# Point mutants of a nanobody against ribosomal protein uS15

The nanobody covered a mostly helical surface of small ribosomal subunit protein uS15 from Bacteroidota. This surface combined a patch of aliphatic side chains with several lysines and arginines, a glutamate and a tyrosine. All structures and outcomes described here were computed, and none was tested experimentally.

Target sequence: MYLNQKGKEELFTKHGKNAKDTGSAEGQIALFTARINHLTEHLKKNRKDYNTERSLVKLVGKRRSLLDYLTKKDVLRYRAIVKELGLRK

Starting nanobody (VHH): EVQLVESGGGLVQAGGSLRLFCAASGFDVDRYQMAWLRQAPGKRREWVATIRVVGIKDYADSVKDRFTISRDNAKNTVSLQMNSLKPEDTAIYFCARATHGPGGDSDDGADYWGQGTQVTVSS

Modelled complex:
Amino acid sequence: MYLNQKGKEELFTKHGKNAKDTGSAEGQIALFTARINHLTEHLKKNRKDYNTERSLVKLVGKRRSLLDYLTKKDVLRYRAIVKELGLRK
Amino acid sequence: EVQLVESGGGLVQAGGSLRLFCAASGFDVDRYQMAWLRQAPGKRREWVATIRVVGIKDYADSVKDRFTISRDNAKNTVSLQMNSLKPEDTAIYFCARATHGPGGDSDDGADYWGQGTQVTVSS
């Protein structure tokens, strides 16, 4: 999963509403999704790496909290980011 | 209170199909590893299939390519599609919530499971 600072900035720019929206829910959801996808691919190859799996479970919970927040704030933004990132509810 | 309720069992002829459902309450099925287990008469309970939080699925060799575990987060259910059923698949099928712990290779243990649903495959 690891994104360097430049990669994190690119994700926030790409998925945020503008450059000032660096803490946006969409940007954070995209960051967690990138980390989750990377670690999931690792876990597929290393099925018994339970430390990684515990970290994955925590990341999924954090992303879900942000998705829940976005659903309450603006369901259209929620639907857009879910569709953009290929997430299932 | 955590509850798991299995359904969809029944009598089916060999070669047929059944779909089992597990309705969960008291927790979200997408936050835990979920599993199907089965117990034939006079035998130990055996593992059938697992779906991990991140969607990775694993199957016992005896059911691989015939059974499919799935999860519906909106309905908070887990399902087991069973195709090409054999008399050897006759068992009570249980839905379980597994806890991953250190060294949980073969028997992390389920912390909750339901009462089961009977599947009977006749020749």

Residues were numbered sequentially along each chain, without an antibody numbering scheme, and belong to the nanobody unless labelled as the target's. In the starting model, D28, D30 and R31 of CDR1 gathered around target R64. In CDR2, V53, V54 and I56 lay against the helices, while R52 and D58 formed salt bridges with target E53 and R47, respectively. From CDR3, P102 touched target R54 and D105 hydrogen-bonded to target Y50. Each mutant was compared with its parent, the best design up to that point.

## H100Q

Replacing H100 in CDR3 with glutamine left predicted affinity about the same. Neither polar side chain made a persistent contact with the target, and the starting design remained the parent.

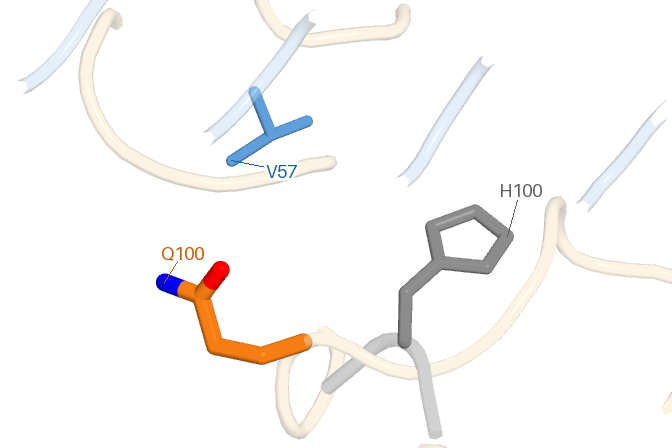
H100Q near target V57, with the parent overlaid on the mutant's pose, the old side chain in gray, the new one in orange and the target residue in blue. Dashes in these pictures mark polar contacts in a single prediction; the description keeps to bonds found in a majority of the models.

## G101P

The CDR3 mutant G101P performed on a par with the parent in silico. Glycine had no stable contact, whereas proline rested against target Y50. The added contact brought no evident benefit, and the mutation was not kept.

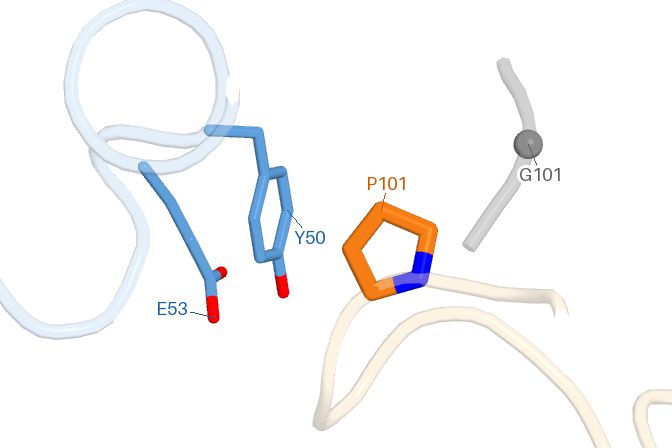
G101P beside target Y50 and E53, with the parent overlaid on the mutant's pose.

## H100K

Lysine at position 100 gave neither a predicted gain nor a loss. Like histidine, it found no lasting partner, although framework residue N73 now touched target K89. In this parent, position 100 seemed indifferent to the polar side chains tried, and histidine stayed.

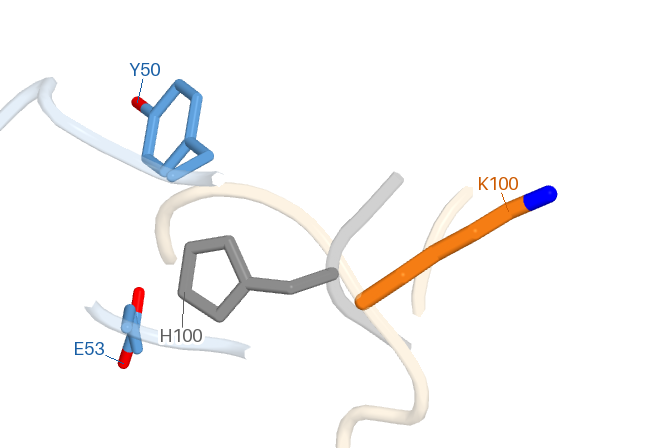
H100K shown with target Y50 and E53.

## R52H

The CDR2 mutant R52H underperformed the parent in silico. Arginine had formed a salt bridge with target E53 and a hydrogen bond to the backbone of target R47. The mutant could not be placed reliably, but a shorter, mostly neutral histidine would probably be unable to make both interactions.

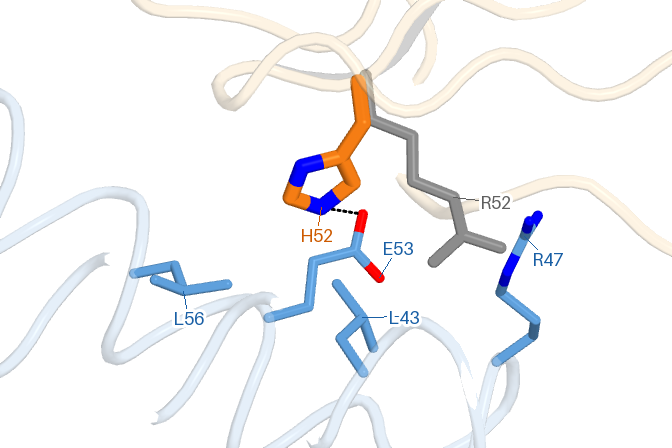
R52H shown with target L43, R47, E53 and L56.

## R31L

Exchanging R31 in CDR1 for leucine produced a predicted gain. The arginine had lain against target R64, bringing two positive charges close together. Leucine kept the packing without the charge, which probably relieved repulsion at a residue that D28 and D30 also engaged. R31L was carried forward.

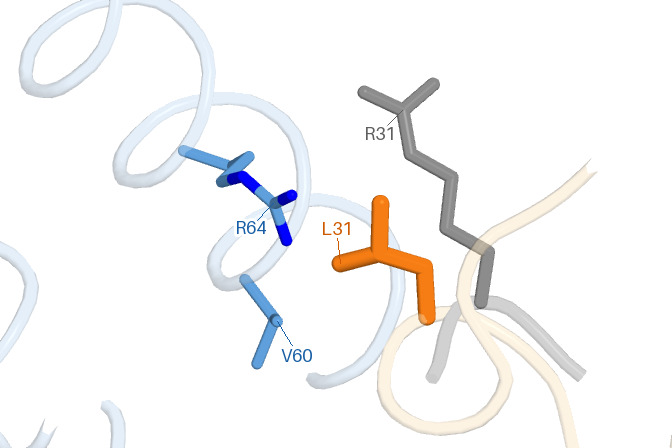
R31L shown with target V60 and R64.

## V53M

Predicted affinity was much lower with methionine in place of V53 in CDR2. Valine had nestled against target V57 and V60, and the mutant had no dependable binding pose. Because both side chains are hydrophobic, the likely problem was shape, with too little room on the helix for a longer chain.

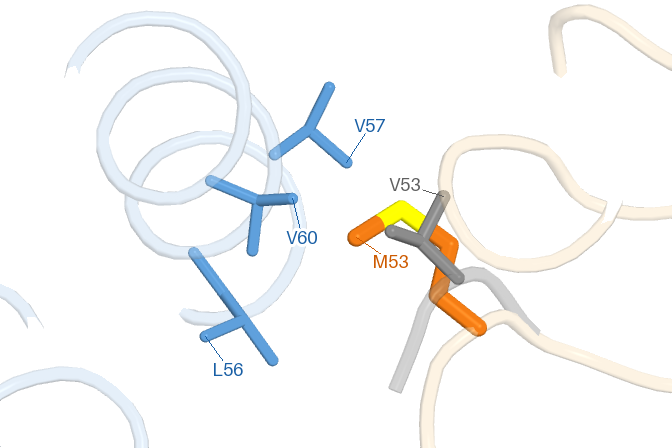
V53M shown with target L56, V57 and V60.

## L31V

Shortening L31 to valine led to a predicted loss. Both residues leaned on target R64, so the contacts alone did not explain the difference. Leucine's extra reach, or its lack of branching next to the backbone, may have allowed a better fit.

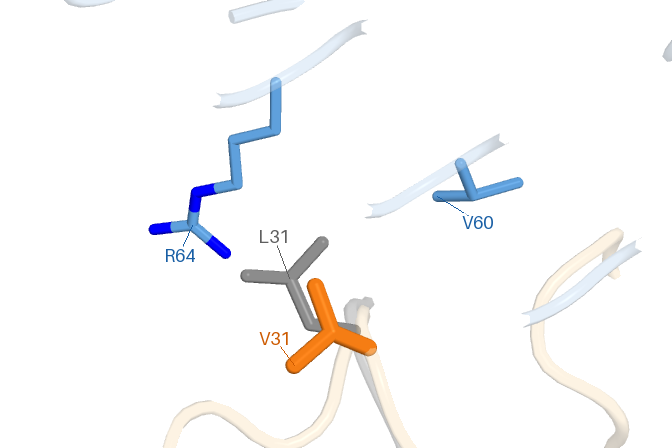
L31V shown with target V60 and R64.

## V54H

The CDR2 mutation V54H caused a large predicted loss. Valine had sat against target T40 and L56, whereas the histidine mutant yielded no trustworthy pose. A bigger, more polar ring was presumably a poor match for this largely aliphatic patch.

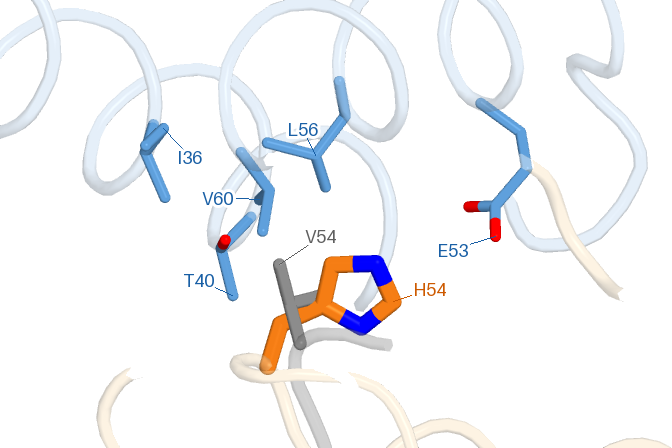
V54H shown with target I36, T40, E53, L56 and V60.

## R52P

With proline at position 52, the nanobody underperformed its parent by a wide margin in silico. Arginine had packed and paired with target E53 while bonding to the backbone of target R47, and the mutant's placement was uncertain. Proline could supply neither polar interaction and may also have distorted CDR2. Together with R52H, this suggested a need for arginine's length and charge.

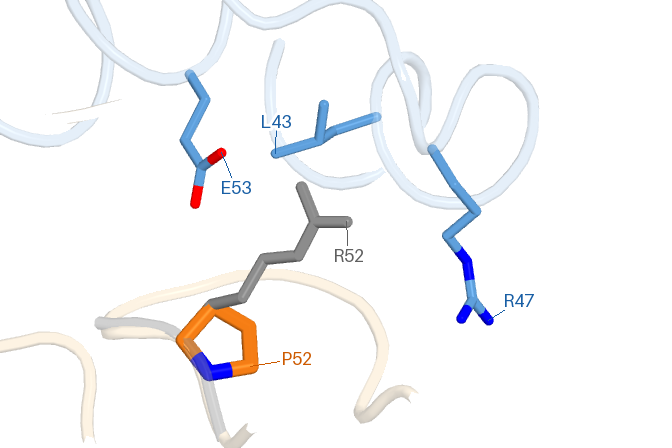
R52P near target L43, R47 and E53, with the mutant overlaid on the parent's pose.

## K57W

Substituting tryptophan for K57 in CDR2 lowered predicted affinity sharply. K57 had reached target R47 only through a backbone hydrogen bond, and the mutant could not be positioned with confidence. A backbone contact did not readily explain such sensitivity, although the bulky ring may have disturbed the neighbouring interface residues I56 and D58.

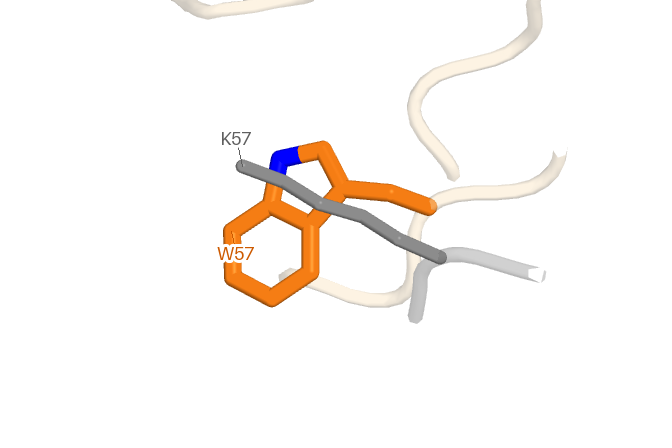
K57W, with no target residue near enough to be drawn.

## Q33N

The CDR1 mutant Q33N far outperformed the parent in silico. Glutamine had only grazed target E53, whereas asparagine, one methylene shorter, hydrogen-bonded to it. Elsewhere, R52 gained packing against target R47, and H100 now lay against target E53 and hydrogen-bonded to target R54. The backbone bond from K57 to target R47 was lost.

The shorter amide probably met the glutamate at a better distance and may have let CDR3 settle beside it. Q33N was carried forward, so the parent now held both R31L and Q33N.

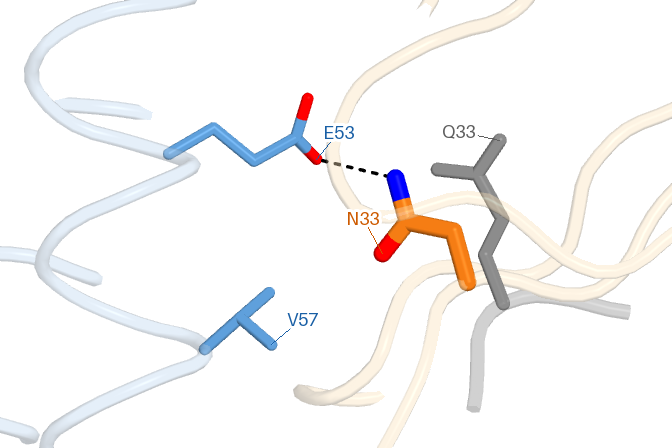
Q33N shown with target E53 and V57.

## G101E

Glutamate at position 101 in CDR3 resulted in a predicted loss. In the new parent, the backbone of G101 hydrogen-bonded to target E53, but the glutamate merely brushed target R54. H100 lost its packing against target Y50 and E53 and its bond to target R54, touching target V57 instead, and K57 regained its backbone bond to target R47. Adding a side chain probably displaced the loop, and the negative charge near target E53 may have contributed.

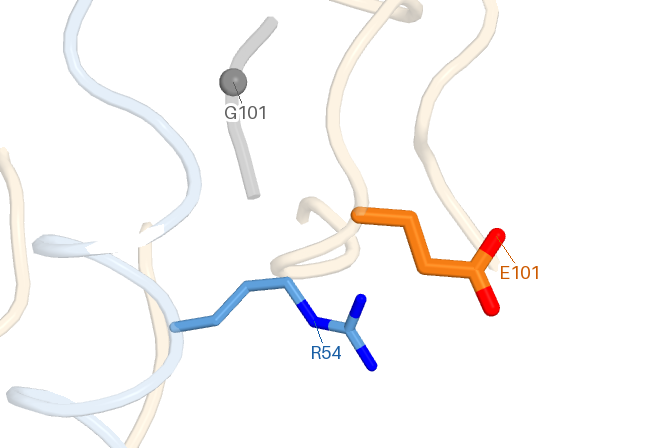
G101E beside target R54, with the parent overlaid on the mutant's pose.

## D105M

Predicted affinity was lower when D105 in CDR3 became methionine. Aspartate had formed a salt bridge with target K48 and had both hydrogen-bonded to and packed against target Y50. Methionine made only glancing contact with that tyrosine. R52 and H100 also lost packing, while P102 gained contact with target Y50 and the K57 backbone bond returned. This edge of the site appeared to favor a carboxylate over a hydrophobic chain.

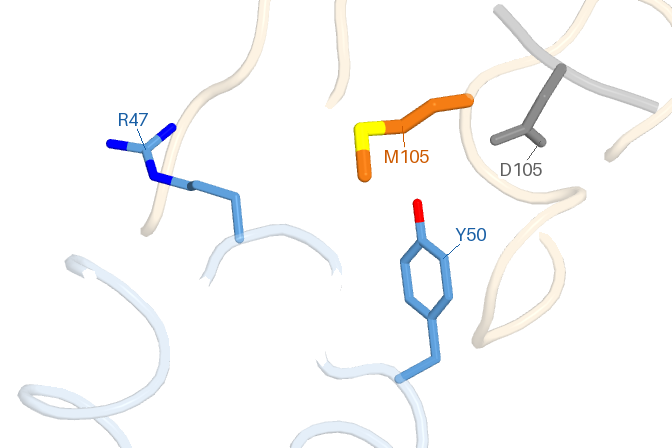
D105M near target R47 and Y50, with the parent overlaid on the mutant's pose.

## T99W

The T99W mutation in CDR3 underperformed in silico. Threonine had lightly touched target E53, R54 and V57, while tryptophan held no consistent contact despite its size. The K57 backbone bond reappeared, but R52 no longer packed against target R47, and H100 lost its packing with target E53 and its bond to target R54. The cost was therefore probably indirect, arising from shifted neighbours.

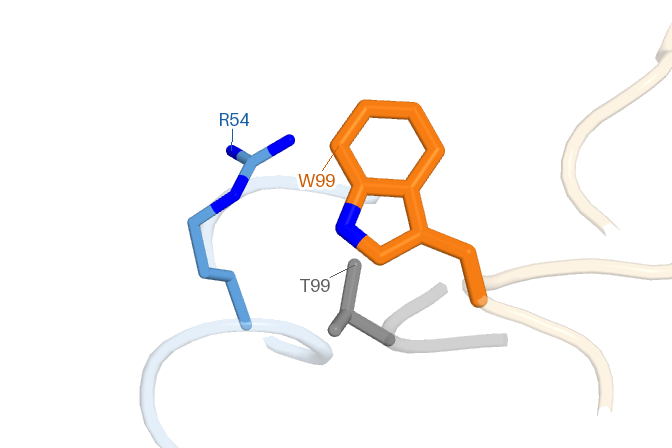
T99W shown with target R54.

## I56Y

A large predicted loss followed the replacement of I56 in CDR2 with tyrosine. Isoleucine had fitted against target L43, K44 and R47, and tyrosine kept only the latter two. R52 lost its hydrogen bond to the backbone of target R47 and its packing against target R47 and E53. New contacts of L31 with target V60 and of Y32 with target V57 suggested that the larger ring had tilted the nanobody toward CDR1 at the expense of CDR2.

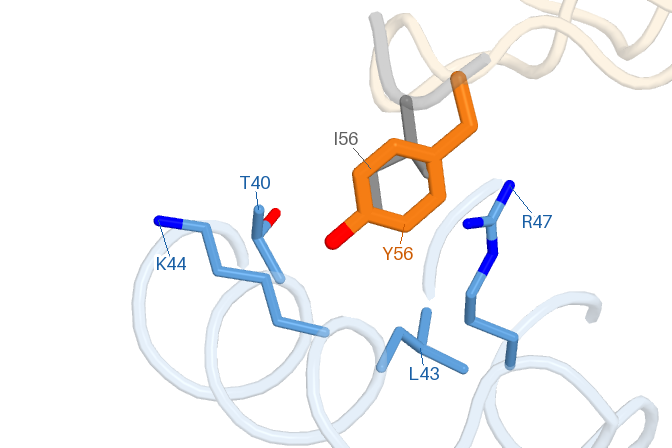
I56Y shown with target T40, L43, K44 and R47.

## G101M

The G101M mutant had lower predicted affinity than the parent. Methionine rested on target Y50, but the backbone hydrogen bond to target E53 disappeared. R52 and H100 both stopped packing against target E53, and H100 also left target Y50. Since a neutral side chain was costly too, charge alone was unlikely to explain the preference for glycine.

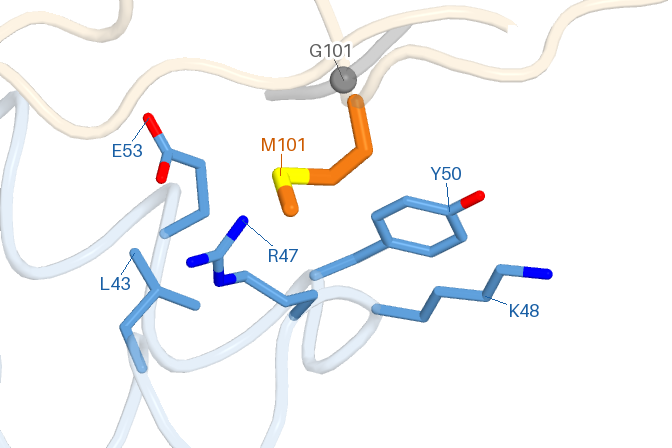
G101M shown with target L43, R47, K48, Y50 and E53.

## G101W

Tryptophan at position 101 underperformed glycine in silico. It lay against target K48 and gave up the backbone bond to target E53. R52 and H100 again lost packing around that glutamate, R52 lost its packing with target R47, and the K57 backbone bond returned.

Acidic, aliphatic and aromatic replacements had thus all removed the same bond, suggesting that glycine allowed the loop to approach closely. The neutral G101P result came from an earlier parent, in which that bond was not there to lose.

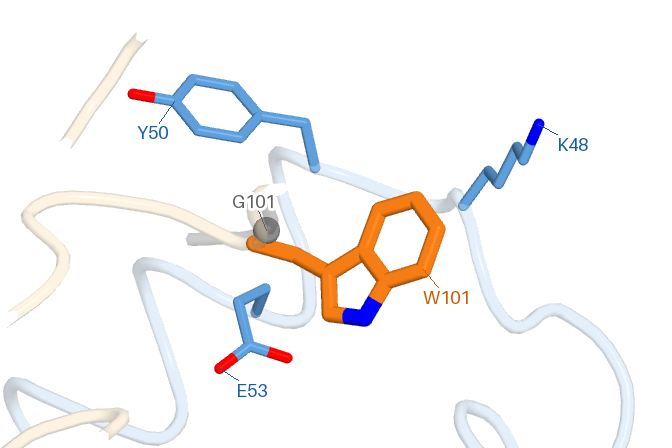
G101W shown with target K48, Y50 and E53.

## L31Y

Changing L31 in CDR1 to tyrosine made predicted affinity much lower. Tyrosine kept the packing against target R64 and added a hydrogen bond to it, and K57 recovered its backbone bond. However, H100 lost both its bond and its packing with target R54, and D105 lost its salt bridge with target K48. Accommodating the ring may have pulled CDR3 out of position. Alongside the arginine and valine results, this pointed to a medium-sized, uncharged side chain at position 31.

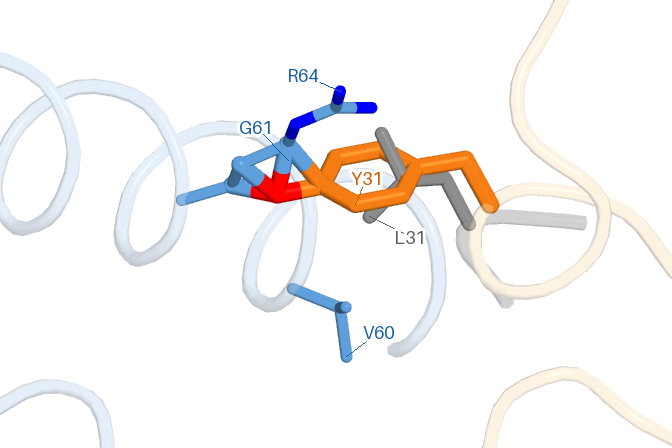
L31Y shown with target V60, G61 and R64.

## Final design: R31L and Q33N

The highest-ranked design of the series carried R31L and Q33N. It far outperformed the starting nanobody in silico, and its interface was predicted with confidence.

Final nanobody: EVQLVESGGGLVQAGGSLRLFCAASGFDVDLYNMAWLRQAPGKRREWVATIRVVGIKDYADSVKDRFTISRDNAKNTVSLQMNSLKPEDTAIYFCARATHGPGGDSDDGADYWGQGTQVTVSS

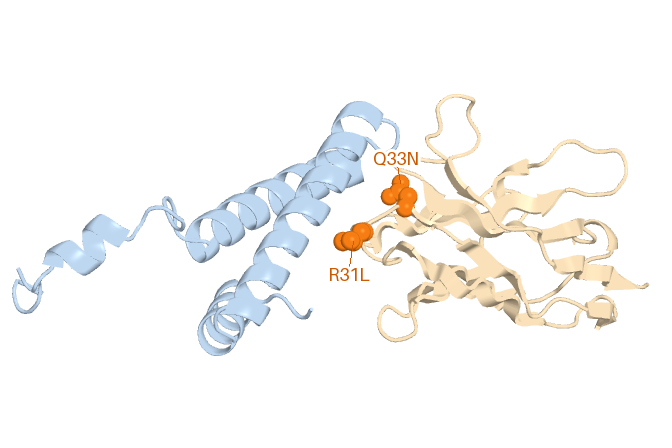
The whole final complex, with the target in pale blue, the nanobody in pale orange and the side chains of L31 and N33 as orange spheres.

## What the predictions favored

The predictions favored compact aliphatic side chains in CDR2: V53 against target V57 and V60, V54 against target T40 and L56, and I56 against target L43, K44 and R47. The larger replacement tried at each position caused a large predicted loss, as did tryptophan at neighbouring position 57.

Target E53 formed the polar centre of the modelled interface. It was best served by arginine at position 52, a short amide at 33 and glycine at 101, with H100 packed alongside and bonded to target R54. The surrounding basic residues were met by aspartates, D28 and D30 at target R64, D58 at target R47 and D105 at target K48, although only D105 was probed by mutation. Beside target R64, leucine at position 31 ranked above arginine, valine and tyrosine.

The models argued against a positive charge at position 31, against replacing R52 or D105, and against adding bulk in CDR2 or at positions 99 and 101. A new local contact generally brought no predicted gain when it came at the cost of the network around target E53 and R54.